User: Which surface of the VapC45 PIN like domain-containing protein from Verrucomicrobiota does this antibody Fv cover? These are the sequences I'm starting from.
Target: MRIYFDENFSHRIVSGMSEFQKAKPSEGISVIWTPDEFGKGAKDEEWSIVLTQDINIHRTRAQWEMCQQNKIGIFFFKPPRAGWSHWVIVREVVNRWEEIKLLAKQKRPFGFVIEQRKKKIVPL
Starting design, VH and VL: VH: EVQLVESGAEVKKPGSSVKVSCKASGGTFKNYAVTWVRQAPGQGLEWVGGFYSTRGTTNYAQKFQGRVTITADESTSTAYMELTSLTSEDTAVYYCARAPYRRTSIIDPWGQGTLVTVSS VL: DIQLTQSPSSLSASVGDRVTITCQASQDILFFLNWYQQKPGKAPNLLIYDADDLETGVPSRFRGSGSGTDFTFTISSLQPEDIATYYCQQLFDEPHTFGQGTRLEIK

Backbone model:
Amino acid sequence: MRIYFDENFSHRIVSGMSEFQKAKPSEGISVIWTPDEFGKGAKDEEWSIVLTQDINIHRTRAQWEMCQQNKIGIFFFKPPRAGWSHWVIVREVVNRWEEIKLLAKQKRPFGFVIEQRKKKIVPL
Amino acid sequence: EVQLVESGAEVKKPGSSVKVSCKASGGTFKNYAVTWVRQAPGQGLEWVGGFYSTRGTTNYAQKFQGRVTITADESTSTAYMELTSLTSEDTAVYYCARAPYRRTSIIDPWGQGTLVTVSS
Amino acid sequence: DIQLTQSPSSLSASVGDRVTITCQASQDILFFLNWYQQKPGKAPNLLIYDADDLETGVPSRFRGSGSGTDFTFTISSLQPEDIATYYCQQLFDEPHTFGQGTRLEIK
Repeated sequence: MRIYFDENFSHRIVSGMSEFQKAKPSEGISVIWTPDEFGKGAKDEEWSIVLTQDINIHRTRAQWEMCQQNKIGIFFFKPPRAGWSHWVIVREVVNRWEEIKLLAKQKRPFGFVIEQRKKKIVPL
Repeated sequence: EVQLVESGAEVKKPGSSVKVSCKASGGTFKNYAVTWVRQAPGQGLEWVGGFYSTRGTTNYAQKFQGRVTITADESTSTAYMELTSLTSEDTAVYYCARAPYRRTSIIDPWGQGTLVTVSS
Repeated sequence: DIQLTQSPSSLSASVGDRVTITCQASQDILFFLNWYQQKPGKAPNLLIYDADDLETGVPSRFRGSGSGTDFTFTISSLQPEDIATYYCQQLFDEPHTFGQGTRLEIK
């Protein structure tokens, strides 16, 4: 399984999550930052999961359509009103990581929304 | 704290043009989207179009395409909507509203509205 | 264009009642739905954005829910100042269409 973080995530957050996930090599999960283009590497048949935090109306529609066309699972980190601060988004990714991995086993395509104010990750 | 103050009511003849202004008092349109919505007397709300400052992108409802121009002047913190080739069907209150670029769904605040009357 | 159908078109309720208004989209719009209150002669006032997020300064008796095509707006205990017309708006695709409105009156 390949878990892609889109260009809206700091590369440092993604590198940190990659190192944390390397402690569990038997899970078969690679953590990748994709600065170039959403779906460029996630288009492959190898279980591409995309994490994004930008809920701009034009980008969200395009990302959802691309996921449906290419059988990709997507998780939207819905920003709070003021946007994500560094340590808030770090905490959210870490706290949700196990649930994300569990939900990522579902048949693709799928979409989920993660909100700071809500404990449960909910389907689109 | 930010108030959107629109220009005064206008009476226009068919075939003419109108330009409504929307000033951000105590604020700016930098890093904000501006949206224009109209309401004919006794009718519902109708989206006219919007301007997204970050990309300089303007989008209009199809029925206004070619007749409407939405602009902003950052130096005066004023947005504009110009509608040409007016007909009596364009008689409405025209509202401006502002939304943060990072969250364009937060459409708040709104201007008080500008009544445009097209008499024929 | 995405069509939004509100139900009911009008209703009367007593102070303290629970009021429910629905908005149905002609296609999946995810969570990109806003709710507005408009009093006569006034601009629309944003109450709820993104289906269920309460705008700053809006009383907690107002609540939104739903996703996809079916959305619900609720006033848990109707107050006299809640007399208004209520609109939903989708922001999923341009034009950002509105519902036809729901006129709310006090009995």

Expert: The modelled site is a mixed patch. Its greasy part includes I55, I57, W64, F76, V113 and L124. Around that lie the basic residues R61, K78, R81 and K118, the acidic E65 and E115, and a loop with two prolines, P79 and P80. A binder can therefore use both nonpolar packing and charge here, but it has to place each carefully.

Target residues carry no prefix, while H: and L: mark the antibody's heavy and light chains. Numbering runs straight along each chain, so it can differ from standard antibody schemes. The structures are models, and whether a mutation strengthens, weakens or maintains binding is also a computed estimate, not a measurement. For the starting design, the model gives no placement reliable enough to read contacts from.

User: Let's begin in CDR-H3. What happens with H:T104D, which swaps a small, neutral polar residue for an acidic one?

Expert: This mutant is predicted to bind far better, and it becomes the best design so far. In its model, H:D104 packs on N56 and I57, and its side chain hydrogen-bonds to the backbone of I57. That polar anchor probably helps hold the loop in place. What H:T104 did before can't be compared, because the starting pose is unreliable.

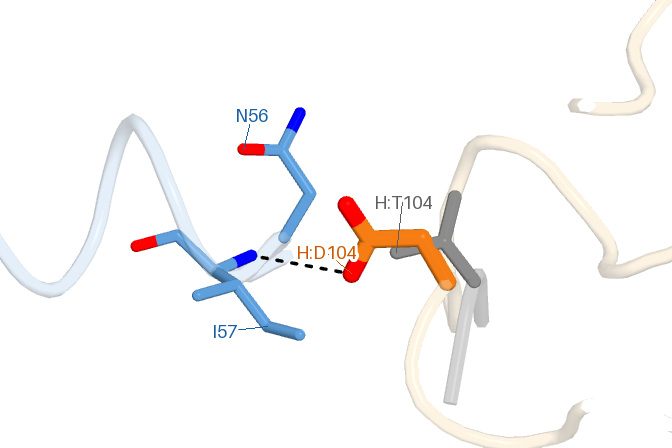
Close-up of H:T104D, with the old side chain in gray, the new one in orange and target residues N56 and I57 in blue. In every panel, a dashed line is a polar contact in that particular model; the text follows the consensus of the predictions, so the two can differ.

User: Keeping H:D104, what does H:A33V do in CDR-H1? It adds a little nonpolar bulk.

Expert: It is expected to leave affinity about where it was, so the best design so far doesn't change. Neither H:A33 nor H:V33 makes a steady contact with the target. A slightly larger side chain that doesn't reach the surface has little obvious way to alter binding directly.

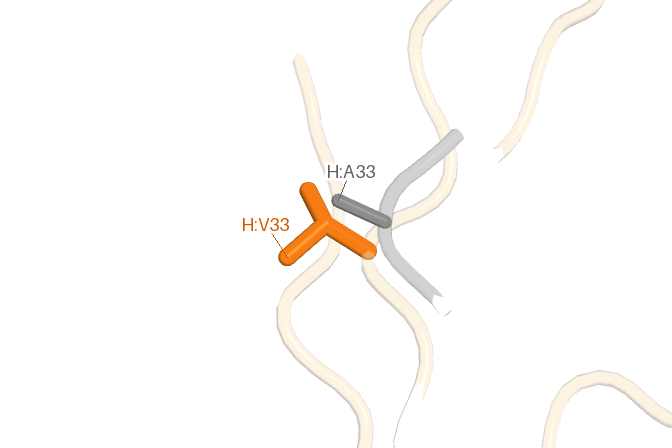
Close-up of H:A33V, where no target residue is close enough to be drawn.

User: Now the light chain. What about the double mutant L:F32G/L:D50E, with one mutation in CDR-L1 and one in CDR-L2?

Expert: It is predicted to bind far worse and is not carried forward. In the best design so far, L:F32 packs on I57 and T60, while L:D50 packs on K78 and forms a salt bridge with it. The double mutant has no reliable pose, so its new contacts can't be read. Glycine removes the whole aromatic side chain, whereas glutamate keeps the negative charge, but this pair alone can't show which mutation does the damage.

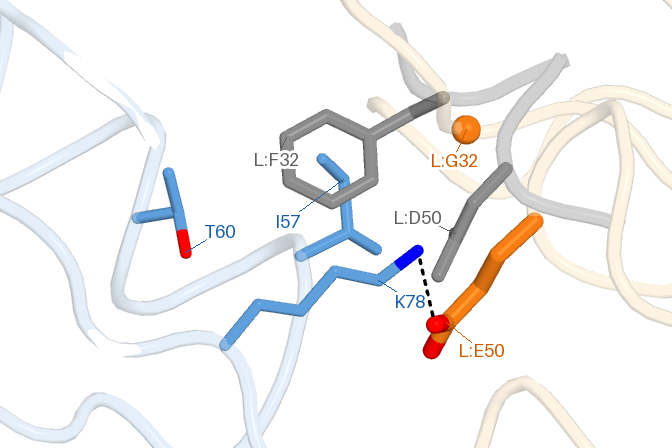
Close-up of L:F32G and L:D50E, with target residues I57, T60 and K78.

User: Back in CDR-H3, does H:R103K matter? Both residues are positively charged.

Expert: Yes, this mutant is predicted to bind worse, so arginine stays. The side chain of H:R103 hydrogen-bonds to the backbone of P79, even though its charge sits near the like charge of K78. H:K103 packs on I55 instead and loses that hydrogen bond. The loss is a likely reason for the drop, and it suggests that positive charge alone isn't enough here.

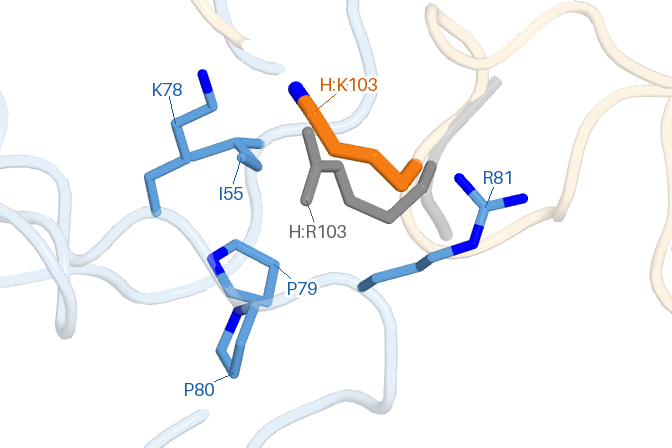
Close-up of H:R103K, with target residues I55, K78, P79, P80 and R81.

User: What if L:L30I in CDR-L1 is combined with L:T56L in CDR-L2?

Expert: Affinity is expected to stay about the same, and neither mutation is kept. L:I30 packs on W64 and L124 just as L:L30 does, which fits a swap between two nonpolar side chains of equal size. L:T56 only grazes R81, while L:L56 packs on it. The model also gains light-chain contacts to K78 and W64, yet these additions bring no clear predicted benefit.

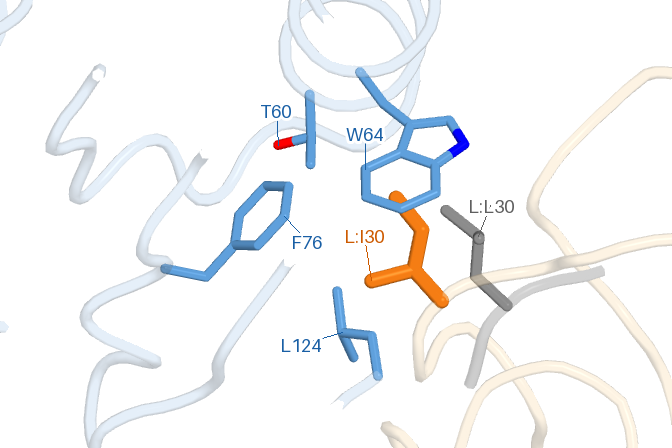
Close-up of L:L30I, with target residues T60, W64, F76 and L124.

User: And L:T56L with a different partner, L:D28S in CDR-L1?

Expert: This mutant is predicted to bind better, and both mutations enter the best design so far. L:D28 makes no steady contact, and L:S28 comes only marginally close to L124. L:L56 again packs on R81. Nearby, L:F31 shifts from L124 towards I55 and F76, and L:D50 trades its salt bridge with K78 for a hydrogen bond from its own backbone to K78. The better-buried aromatic ring may help, but the gain belongs to the pair: L:T56L also packed on R81 in the previous mutant, without a clear improvement.

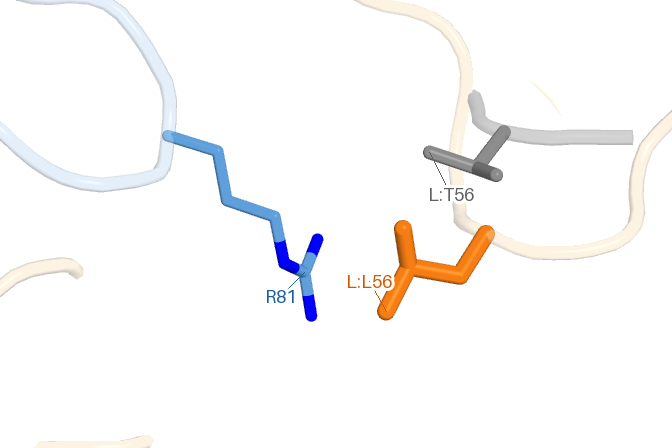
Close-up of L:T56L, with target residue R81.

User: Can L:F32G be tested by itself on this new background?

Expert: It can, and it is predicted to bind far worse, so L:F32 stays. The phenylalanine packs on I57 and T60; glycine leaves only a marginal contact with I57. H:D104 also loses its packing and hydrogen bond at I57, and L:L91 no longer packs there. With no other mutation present, the likely cause is the missing aromatic side chain, which seems to support contacts from both chains.

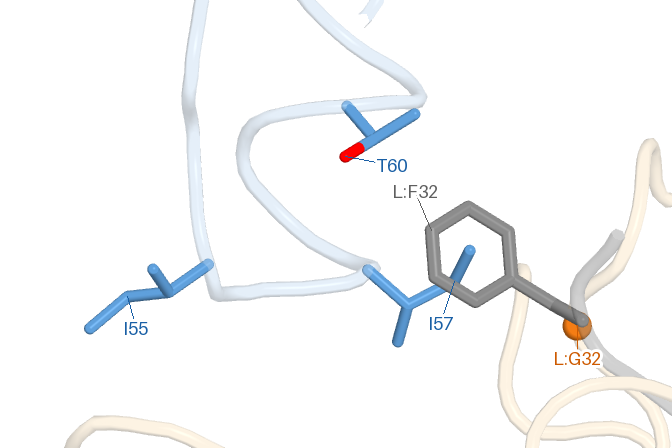
Close-up of L:F32G, with target residues I55, I57 and T60.

User: What about keeping a ring at that position, in L:F32Y/L:Y49M/L:F92H/L:D93E? L:Y49 is a framework residue beside CDR-L2, and the last two are in CDR-L3.

Expert: The four together are expected to reduce affinity greatly, and none is retained. Before the change, L:F32 packs on I57 and T60, L:F92 on R61 and W64, and L:D93 forms a salt bridge with R61, while L:Y49 only brushes R81. The mutant has no dependable pose, so there are no new contacts to compare. Replacing L:F92 with the more polar histidine could weaken nonpolar packing, but the blame can't be divided among four mutations.

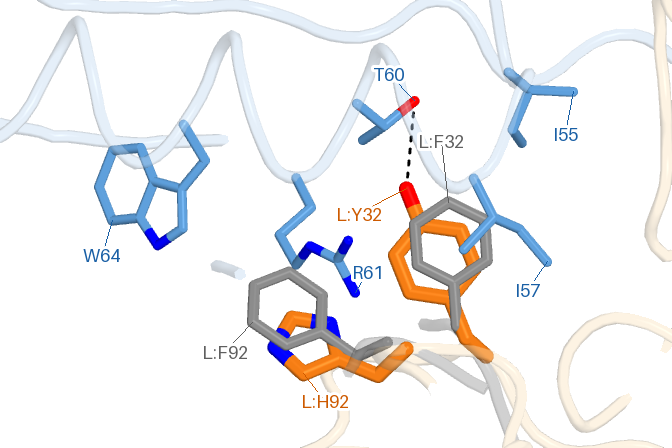
Close-up of L:F32Y and L:F92H, with target residues I55, I57, T60, R61 and W64.

User: Then a smaller step: L:Y49F/L:D93N?

Expert: No clear change in affinity is predicted, so the best design so far stands. L:F49 packs on R81, where L:Y49 had only a slight contact. L:N93 loses the salt bridge with R61 and keeps just a marginal touch, as expected when a charged side chain becomes neutral. The gain and the loss may offset each other, though the pair can't prove it.

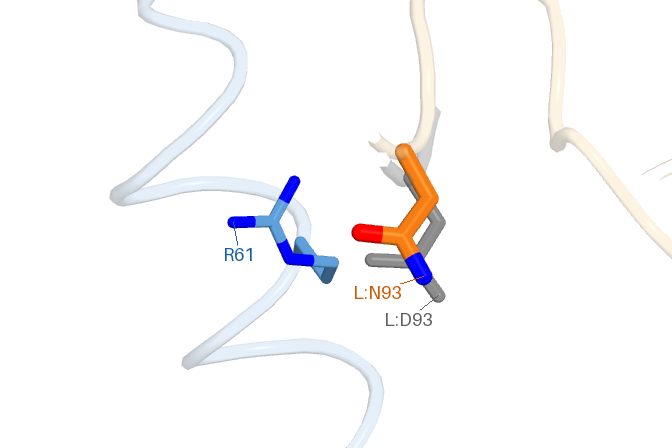
Close-up of L:D93N, with target residue R61.

User: Next is a broader mutant, H:A33V/H:Y52D/L:I29V/L:L30I, covering CDR-H1, CDR-H2 and CDR-L1.

Expert: It is predicted to bind better, and all four mutations are carried forward. The contacts don't explain why. Positions H:33, H:52 and L:29 make no steady target contact before or after, and L:I30 packs on W64 and L124 as L:L30 did. H:A33V made no clear difference on an earlier background, and neither did L:L30I paired with L:T56L. The improvement therefore belongs to the set, not to any one member.

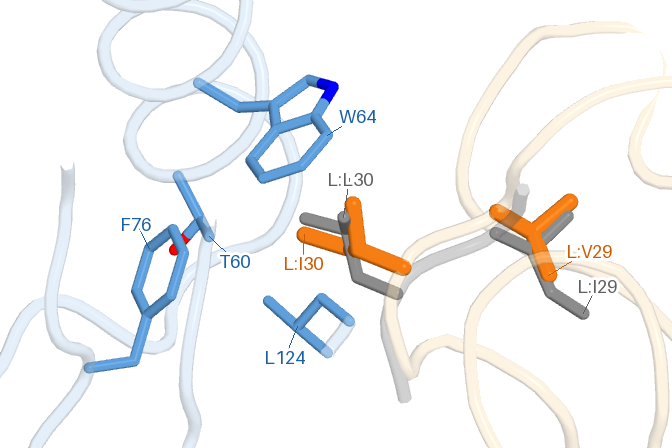
Close-up of L:L30I and L:I29V, with target residues T60, W64, F76 and L124.

User: How does that design take H:I106V/L:F32L/L:Y49E/L:F92W?

Expert: Badly: this mutant is predicted to bind far worse, and all four mutations are dropped. H:I106 in CDR-H3 packs on R81, L:F32 on I57 and T60, and L:F92 on R61 and W64, with a backbone hydrogen bond to R61 as well. L:Y49 barely meets R81. No trustworthy pose remains after the change. Leucine at L:32 is nonpolar but lacks the aromatic ring, which may matter, though this combination can't isolate it.

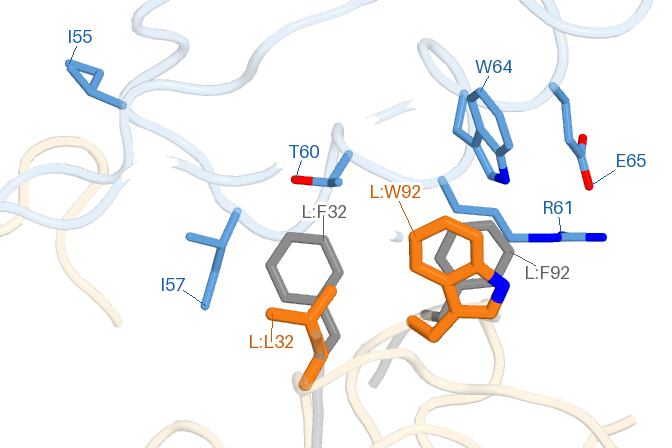
Close-up of L:F92W and L:F32L, with target residues I55, I57, T60, R61, W64 and E65.

User: What about two charged residues in the second CDRs, H:R55Q/L:D50S?

Expert: The double mutant is expected to reduce affinity, so both original residues stay. H:R55 packs on H58, but H:Q55 has no steady contact. L:S50 keeps the hydrogen bond from its backbone to K78, yet it no longer places a negative charge near that lysine. Either loss could contribute. H:R103 gains a hydrogen bond to the backbone of R81, which evidently doesn't make up for the change in the prediction.

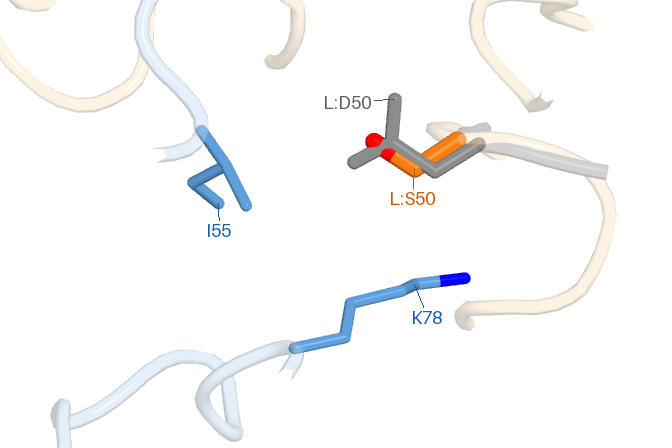
Close-up of L:D50S, with target residues I55 and K78.

User: With K78 so close, could L:F31D in CDR-L1 offer it a useful charge?

Expert: The predictions say no: this mutant is expected to bind far worse, and L:F31 remains. The phenylalanine packs on I55, F76, K78 and V113. L:D31 does form a salt bridge with K78, but it gives up that packing and puts its negative charge close to E115. A charged side chain is probably a poor replacement in this largely nonpolar pocket. L:S67 also loses its hydrogen bond to the backbone of P123.

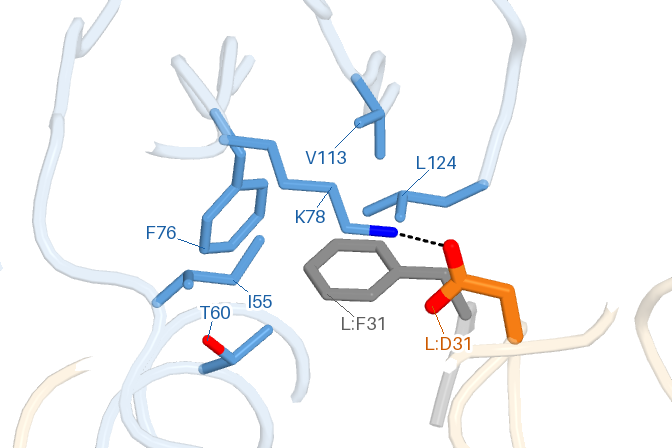
Close-up of L:F31D, with target residues I55, T60, F76, K78, V113 and L124.

User: Does L:F32Y fare any differently when its only partner is L:F92L?

Expert: The pair is still predicted to bind worse, so neither is adopted. L:Y32 keeps the packing on I57 and T60 and adds a hydrogen bond to T60. L:L92 still packs on R61 but loses W64 and the backbone hydrogen bond to R61. Losing an aromatic partner for W64 is a plausible reason, but H:D104 also loses its hydrogen bond to N56, and the two mutations aren't separated.

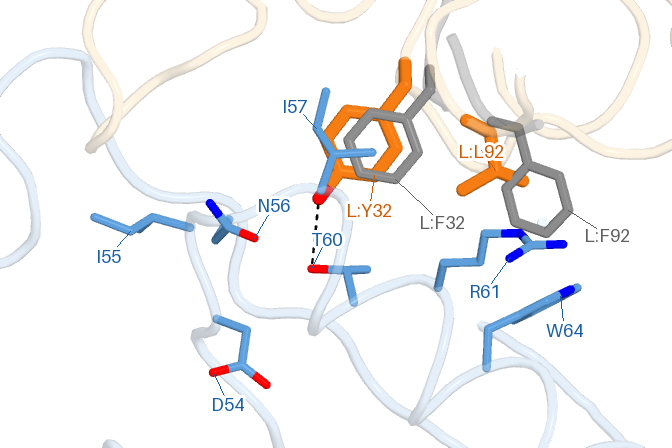
Close-up of L:F32Y and L:F92L, with target residues D54, I55, N56, I57, T60, R61 and W64.

User: At H:103, what if the charge goes altogether, with H:R103M?

Expert: This mutant too is predicted to bind worse, and arginine is kept. H:R103 packs on I55, and its side chain hydrogen-bonds to the backbone of P79 and P80. H:M103 packs on I55 and R81 and removes the like charge near K78, but it can't replace those hydrogen bonds. As with lysine, their loss is the likeliest explanation.

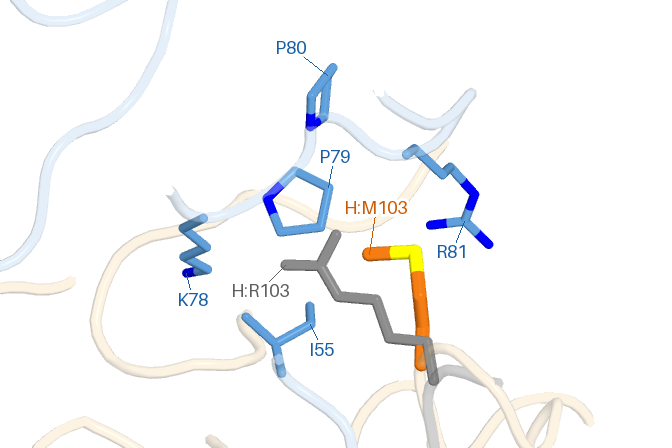
Close-up of H:R103M, with target residues I55, K78, P79, P80 and R81.

User: And H:D104N, which removes the charge from that CDR-H3 residue but keeps it polar?

Expert: Affinity is expected to hold about steady, so the best design so far is unchanged. H:N104 still packs on I57 and hydrogen-bonds to its backbone, although the hydrogen bond to N56 is gone. The retained contacts probably account for the tolerance, which suggests that a negative charge isn't essential here.

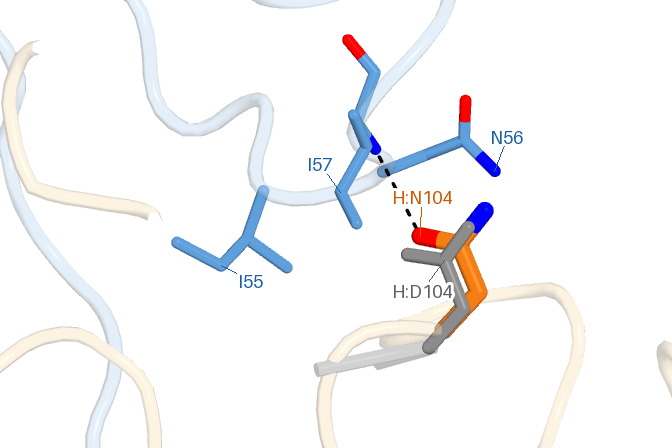
Close-up of H:D104N, with target residues I55, N56 and I57.

User: Which design comes out best overall, and what does this target want from a binder?

Expert: The best overall is the mutant that added H:A33V/H:Y52D/L:I29V/L:L30I to H:T104D and L:D28S/L:T56L. It is predicted to bind far better than the starting design.
Final design, VH and VL: VH: EVQLVESGAEVKKPGSSVKVSCKASGGTFKNYVVTWVRQAPGQGLEWVGGFDSTRGTTNYAQKFQGRVTITADESTSTAYMELTSLTSEDTAVYYCARAPYRRDSIIDPWGQGTLVTVSS VL: DIQLTQSPSSLSASVGDRVTITCQASQSVIFFLNWYQQKPGKAPNLLIYDADDLELGVPSRFRGSGSGTDFTFTISSLQPEDIATYYCQQLFDEPHTFGQGTRLEIK

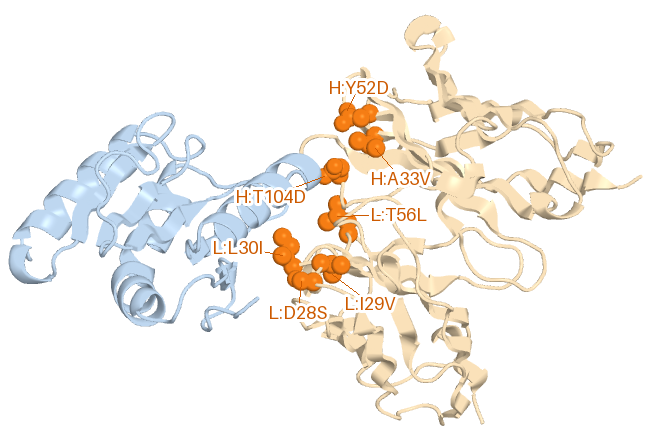
The whole final complex, with the target in pale blue, the binder in pale orange and the side chains that differ from the start as orange spheres.

The predictions favor an aromatic core from the light chain. L:F31 should stay phenylalanine to fill the pocket around I55, F76 and V113; aspartate there is strongly disfavored despite its salt bridge with K78. L:F32 should keep its bulk against I57 and T60, since glycine alone is very costly. Tyrosine preserves those contacts in one model, but it has only been tried in combinations that fare worse. L:F92 suits R61 and W64, and mutants with histidine, tryptophan or leucine there all do worse, always alongside other mutations. At L:30, leucine and isoleucine both pack on W64 and L124.

From the heavy chain, H:103 wants arginine, whose side chain can hydrogen-bond to the backbone of the proline loop; lysine and methionine each do worse on their own. H:104 wants a polar side chain that reaches the backbone of I57, and aspartate and asparagine serve about equally well. H:R55 is worth keeping for its packing on H58, although its loss was tested only together with L:D50S.

Around the edge, acidic residues suit the basic ones. L:D52 and L:D53 form modelled salt bridges with K78, and L:E55 with R81, though none of the three has been varied. L:D93 pairs with R61, but asparagine appears tolerable when L:Y49F comes with it. Leucine at L:56 can pack on R81, though its separate value is unproven.

The main things to avoid are emptying the aromatic core, putting charge into it, or assuming that one new salt bridge will repay lost packing. Acidic groups also need care near E115 and E65. Finally, the gain from the last four mutations adopted has no clear explanation in the contacts, so it is safer to treat them as a set than as four separate rules.